# Editing a nanobody against an archaeal DsrE family protein

The binder covers a mostly helical face of the target, a DsrE family protein from Archaea. Leucine, valine and isoleucine side chains form a hydrophobic patch there, bordered by charged residues and short loops. All structures and effects on binding are computed estimates, untested by experiment.

Target sequence: MLILITEAPYGSEDAYAGFRAALMTAVNGMKTSVLFMDDGVYNLIDKQHPVDAPSNLKEIKILRGLDVEIYCMKNGLEKRGVKLPEYVKVVDNISELVLKNEVILTF

Starting nanobody (VHH): QVQLVESGGGSVQAGGSLRLSCAASGRTFSNFNMAWFRQAPGKERENVAVILSVDDFTYYAESVKGRFTISRDNAKNTVYLQMNSLKPEDTAVYYCAARDPYRKGVRREPSYDYWGQGTQVTVSS

Numbering runs sequentially along each chain, without an antibody scheme. At the start, the binder's CDR2 lies over the target's Leu23, Val27, Ile62 and Leu66, framework residues meet Arg20, Val27 and Asn28, and CDR3 reaches Gly29 and Asp67. Each candidate is built from the running best and compared with it. Edited residues always belong to the binder.

## CDR3 and the target's loops

The first candidate changes Pro110 to Arg in CDR3, where the proline only grazes the target's Gly29. The variant is predicted to bind worse. It has no reliable docked position, so its contacts cannot be read. Proline restricts the backbone and may help hold this loop in shape.

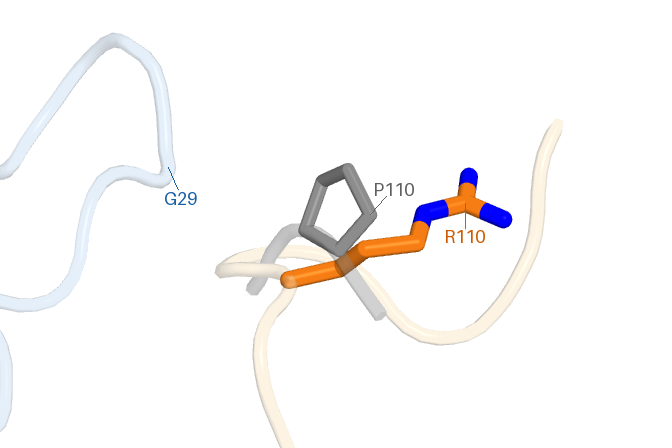
Pro110 to Arg, overlaid on the earlier pose near target Gly29, with the old side chain gray, the new one orange and the target blue. Only one of the repeated predictions is pictured each time, with dashes for its possible hydrogen bonds; the text goes by what most predictions agree on, which may be fewer bonds.

Next comes Ser111 to Tyr. The serine hydrogen-bonds to the backbone of target Gly29 through both its side chain and its own backbone. The edit yields a tighter predicted binder, which becomes the running best. Tyr111 gives up those bonds and lies against the target's Gly29, Leu66 and Asp67. Glycine leaves room for a flat ring, and the added packing probably outweighs the lost bonds.

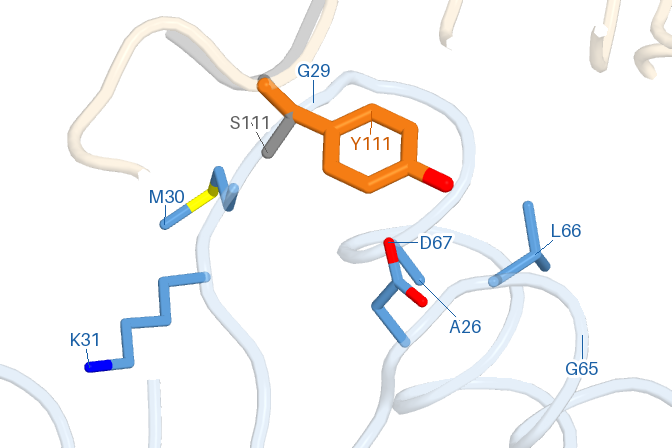
Ser111 to Tyr, with target residues including Gly29, Leu66 and Asp67.

Glu109 to Gly removes a CDR3 side chain that hydrogen-bonds to the backbone of target Lys31. Of the two designs, the better predicted binder is the running best. The variant cannot be placed on the target with confidence. Glycine may both remove an anchor and loosen the loop.

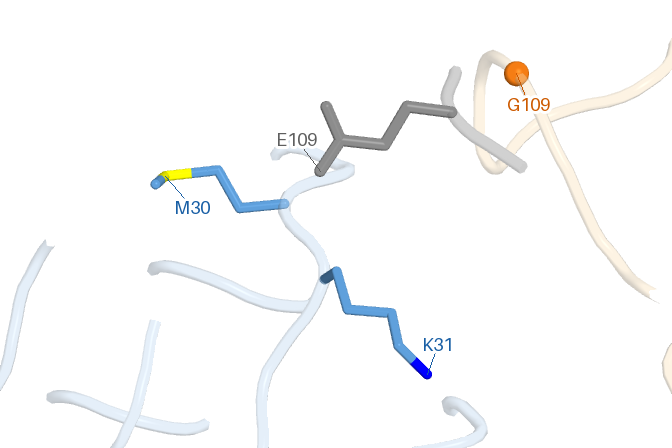
Glu109 to Gly beside target Met30 and Lys31.

Tyr102 to Ala trims a CDR3 residue that has no lasting contact with the target. The computed verdict is beneficial, and the edit is carried forward. Ala102 makes no lasting contact either, so the contacts do not explain the gain.

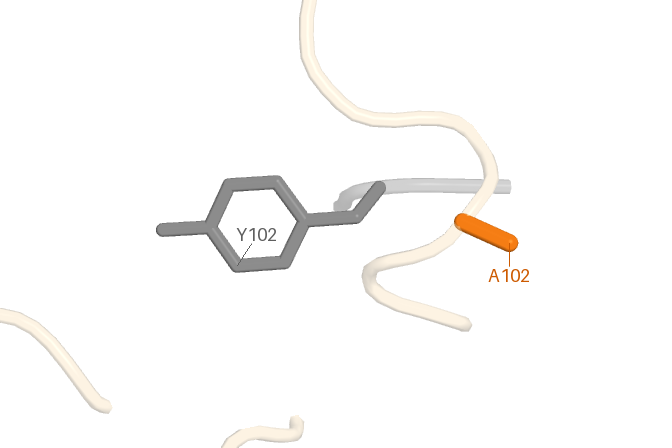
Tyr102 to Ala, with no target residue near enough to draw.

Arg107 to Ile replaces a CDR3 residue that rests against target Lys31. Predicted binding goes down. Ile107 still leans on Lys31, so the contacts alone give no reason. Arginine's reach and hydrogen-bond donors may suit this polar edge better than a short, nonpolar branch.

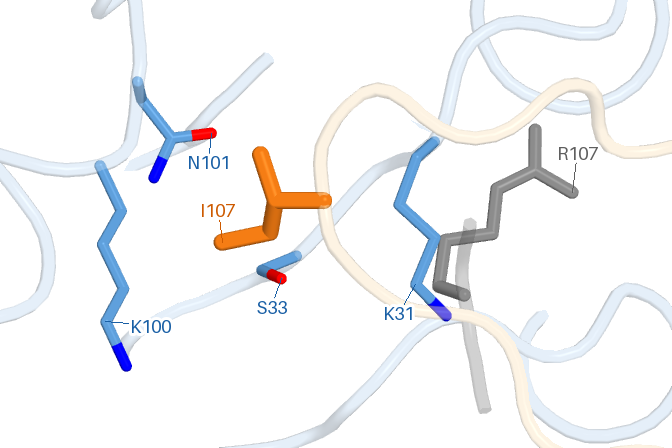
Arg107 to Ile near target Lys31, Ser33, Lys100 and Asn101, with the old binder overlaid on the new pose.

Tyr111 to Ser takes away the ring that covers the target's Gly29, Leu66 and Asp67. The variant is expected to bind worse. Ser111 recovers its hydrogen bonds to Gly29, and the binder's Leu52, Glu109 and Pro110 pick up packing, while its Val54 leaves target Lys61. This supports the inference that the ring is worth more than the serine's bonds.

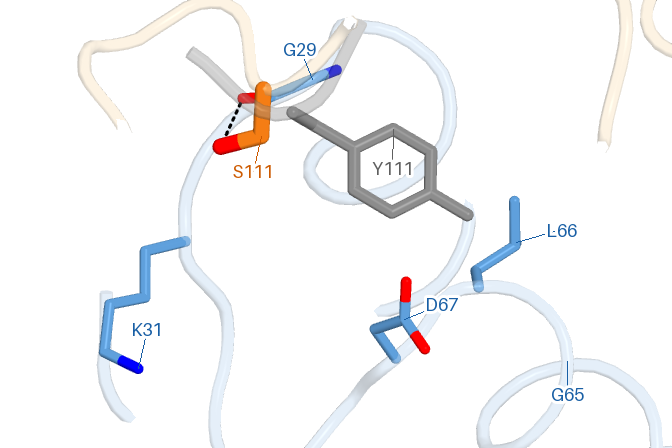
Tyr111 to Ser, with target residues including Gly29, Leu66 and Asp67.

## Around the target's Asp67 and Lys61

One candidate combines Ser53 to Thr in CDR2 with Pro101 to Lys and Tyr112 to Trp in CDR3. Ser53 and Pro101 have no stable target contacts, while Tyr112 hydrogen-bonds to the backbone of target Val27 and sits against Gly29. Together the edits yield a tighter predicted binder, and all three are kept.

Lys101 hydrogen-bonds to the backbone of target Gly65, packs against Asp67 and takes over the salt bridge to it from the binder's Arg99. Trp112 keeps the Val27 bond but loses the Gly29 packing, Thr53 stays out of contact, and the binder's Glu109 gains packing on target Met30. The lysine is a plausible contributor, but no edit is tested alone.

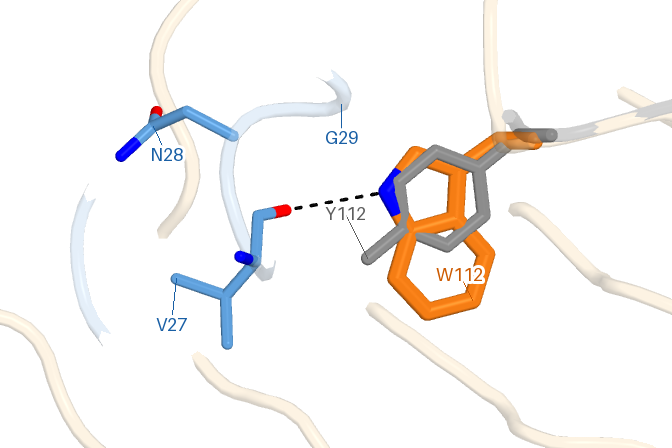
Tyr112 to Trp, one of the combined edits, beside target Val27, Asn28 and Gly29.

Phe57 to Asp puts a charge in CDR2, where the phenyl ring touches the target's Leu23 and Ile62. Of the two designs, the better predicted binder is the variant, now the running best. Asp57 lies against target Lys61 and forms a salt bridge with it. The binder's Leu52 gains packing on Ile62 and Gly65, and its Tyr60 gains a backbone hydrogen bond to Arg20, although Val54 loses touch with Lys61. The charge pair probably helps, with Leu52 covering some of the surface the ring vacates.

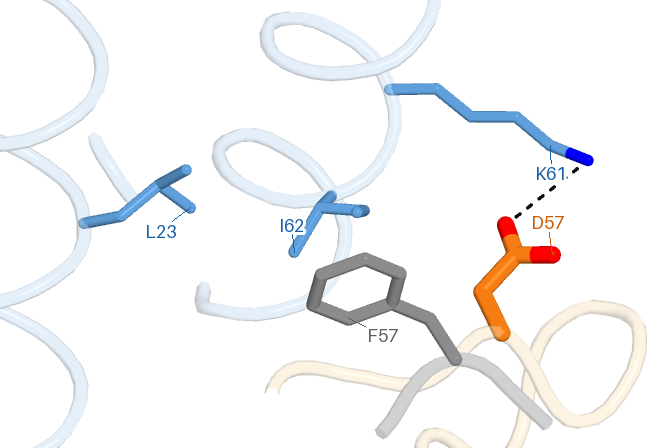
Phe57 to Asp among target Leu23, Lys61 and Ile62.

Tyr111 to Trp enlarges the ring that covers the target's Gly29, Leu66 and Asp67 and by now also hydrogen-bonds to Asp67. The computed verdict is detrimental. Trp111 touches Gly29 and Lys31, leaving Leu66 and Asp67. The binder's Arg99 regains its salt bridge, but Phe37 loses packing on target Asn28, Lys101 loses packing on Asp67, and Arg107 loses a bond to the Ala26 backbone. The site seems to suit tyrosine's shape and hydroxyl more than sheer aromatic size.

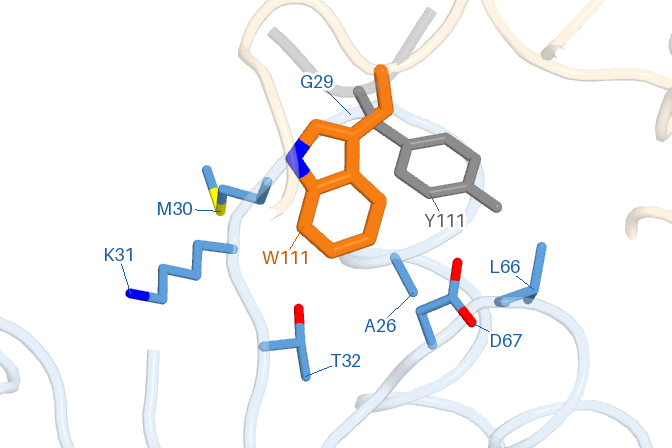
Tyr111 to Trp, with target residues including Gly29, Lys31, Leu66 and Asp67.

Asp57 to Phe, Lys101 to Asp and Tyr111 to Gly come together. Asp57 pairs with target Lys61, Lys101 engages Gly65 and Asp67, and Tyr111 spans Gly29, Leu66 and Asp67. Predicted binding goes down sharply. The binder shifts on the target: Phe57 returns to Leu23 and Ile62, Asp101 only brushes Gly65, and Gly111 hardly reaches Gly29. Lost salt bridges, a missing ring and an acid placed near Asp67 could all contribute, and their shares cannot be separated.

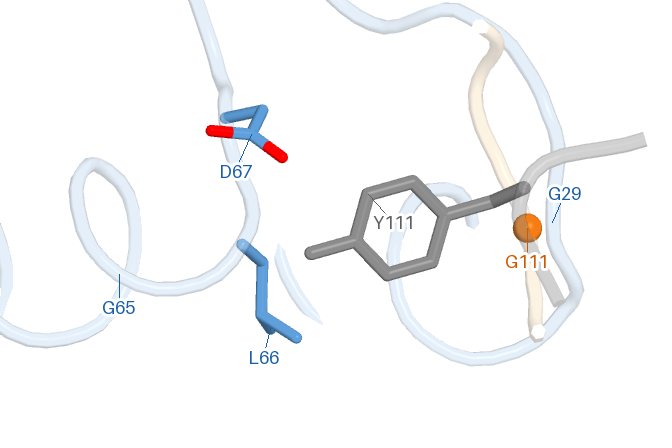
Tyr111 to Gly, one of the combined edits, near target Gly29, Gly65, Leu66 and Asp67.

## The hydrophobic patch and its edge

Leu52 to Phe enlarges a CDR2 side chain nestled against the target's Ile62, Gly65 and Leu66. The variant is predicted to bind worse. Phe52 touches the same residues, and the binder's Tyr59 gains Ile62, but Phe37, Val50 and Tyr60 lose their contacts with target Asn28, Val27 and Arg20, respectively. The larger ring may prop the neighboring surface away from the target.

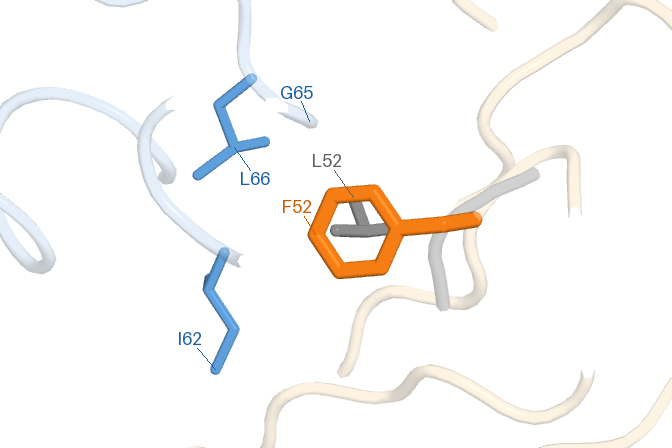
Leu52 to Phe against target Ile62, Gly65 and Leu66.

Tyr111 to Thr substitutes a short, branched side chain for the ring that spans the target's Gly29, Leu66 and Asp67 and bonds to Asp67. This yields a looser predicted binder. Thr111 holds no steady contact, and the binder's Phe37, Lys101 and Arg107 lose the same contacts as with tryptophan. A hydroxyl apparently does little without the ring that carries it to Asp67.

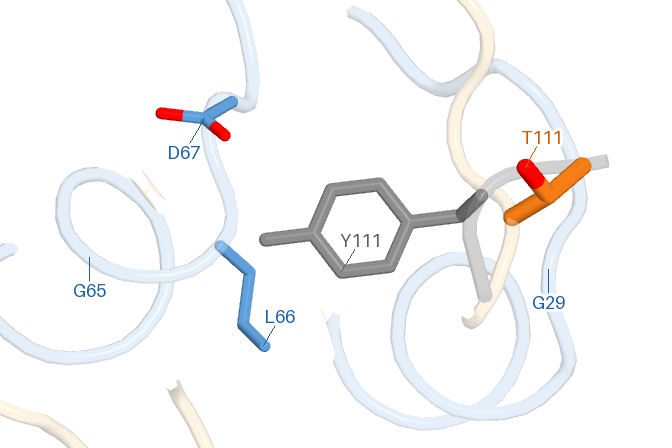
Tyr111 to Thr near target Gly29, Gly65, Leu66 and Asp67.

Val50 to Ile adds one carbon to a CDR2 residue that rests on target Val27. Of the two designs, the better predicted binder is the running best. Ile50 keeps Val27 and also reaches Leu66, but the binder's Phe37, Tyr60 and Glu109 lose contacts with target Asn28, Arg20 and Met30, respectively. As at position 52, extra bulk may disturb an already close fit.

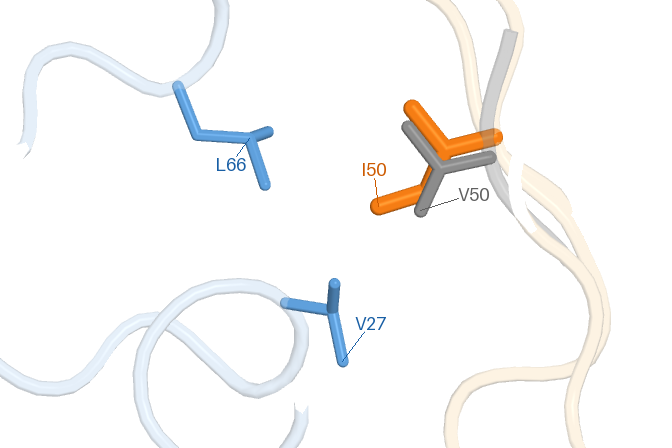
Val50 to Ile beside target Val27 and Leu66.

## The charged rim and nearby contacts

Another candidate joins Asp55 to Asn and Tyr59 to Arg in CDR2 with Arg107 to Val in CDR3. Asp55 forms a salt bridge with target Lys61, and Tyr59 covers Leu23 and Val27. In the running best, Arg107 hydrogen-bonds to the backbones of target Ala26, Met30 and Leu66 and lies against Asp67. The computed verdict is strongly detrimental. No dependable pose emerges. Valine cannot make arginine's side-chain bonds, and Arg59 would bring charge onto a nonpolar patch near target Arg20, but no single edit can be blamed.

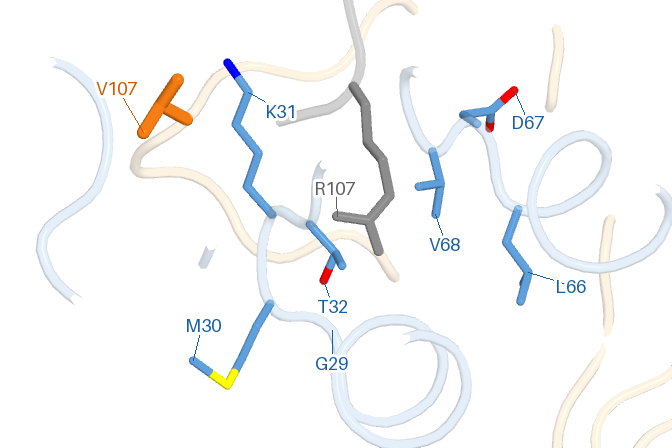
Arg107 to Val, one of the combined edits, overlaid on the earlier pose near target Met30, Lys31, Leu66 and Asp67.

Asp55 to Gly, made alone, removes the side chain that pairs with target Lys61. Predicted binding stays about the same, and the running best is unchanged. Gly55 has no lasting target contact. The salt bridge seems dispensable, perhaps because the binder's Asp57 also pairs with that lysine.

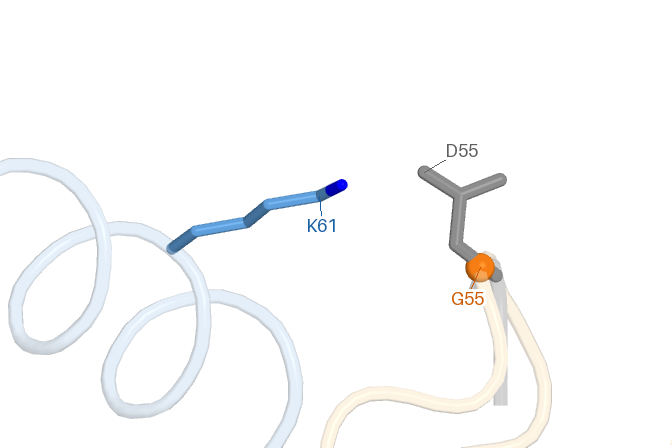
Asp55 to Gly near target Lys61.

Tyr59 to Asp, Glu109 to Val and Tyr111 to His are applied together. Tyr59 covers the target's Leu23 and Val27, Glu109 packs against Met30 and Lys31 and bonds to the Lys31 backbone, and Tyr111 engages Gly29, Leu66 and Asp67. The variant is predicted to bind far worse.

The binder moves. Asp59 forms a salt bridge with target Arg20 and touches Leu23 and Ile62, while Val109 and His111 merely skim Gly29. The binder's Phe37 and Asn47 lose contacts with target Asn28, and Val50 leaves Val27. The new charge pair apparently cannot offset these losses, though the edits' separate effects are unknown.

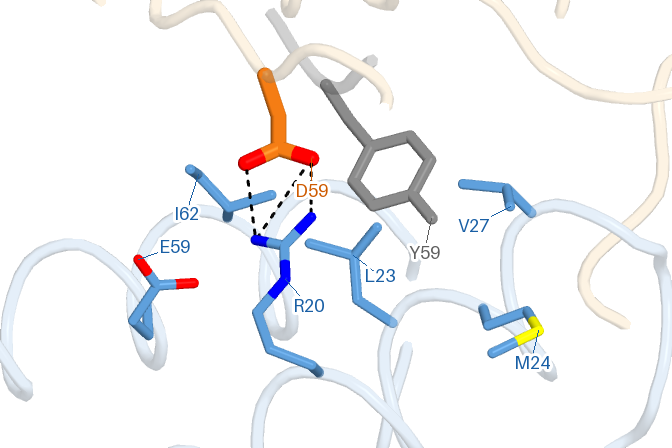
Tyr59 to Asp, one of the combined edits, near target Arg20, Leu23, Val27 and Ile62.

## What this target wants from a binder

The best design overall carries Ser53 to Thr, Phe57 to Asp, Pro101 to Lys, Tyr102 to Ala, Ser111 to Tyr and Tyr112 to Trp. It is predicted to bind far better than the start, with moderate confidence in the modeled interface.

Final sequence: QVQLVESGGGSVQAGGSLRLSCAASGRTFSNFNMAWFRQAPGKERENVAVILTVDDDTYYAESVKGRFTISRDNAKNTVYLQMNSLKPEDTAVYYCAARDKARKGVRREPYWDYWGQGTQVTVSS

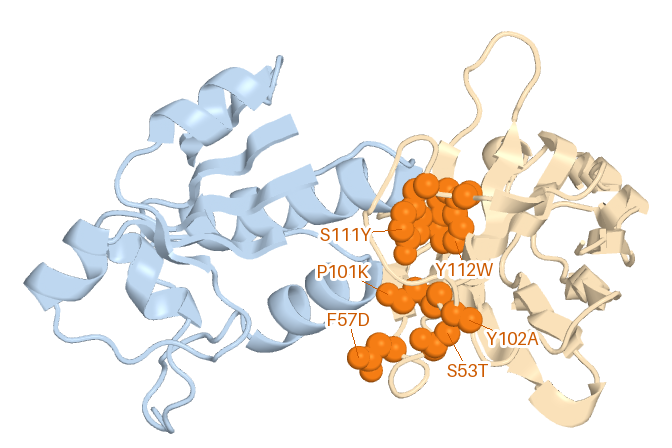
The final complex, with the target pale blue, the binder pale orange and side chains that differ from the start shown as orange spheres.

The predictions favor tyrosine at binder position 111, lying across the target's Gly29 and Leu66 and bonding to Asp67. Serine, threonine and tryptophan each do worse there. Nearby, they favor keeping Arg107 and Glu109, whose long polar side chains reach exposed target backbone, along with Pro110. Alanine is preferred to tyrosine at 102, for reasons the contacts leave open.

Over the hydrophobic patch, the predictions favor the modest side chains of binder Val50 and Leu52. Tyr59 covers target Leu23 and Val27, though it is only replaced in combination, and framework Phe37 and Asn47 meet Asn28. At the rim, complementary charge appears useful: Asp57 facing target Lys61 and, less certainly, Lys101 facing Asp67. Asp55 appears optional when Asp57 is present.

The predictions argue against enlarging positions 50 and 52, stripping CDR3 of its polar anchors, or accepting a new local contact at the cost of the fit around the target's Val27 and Asn28.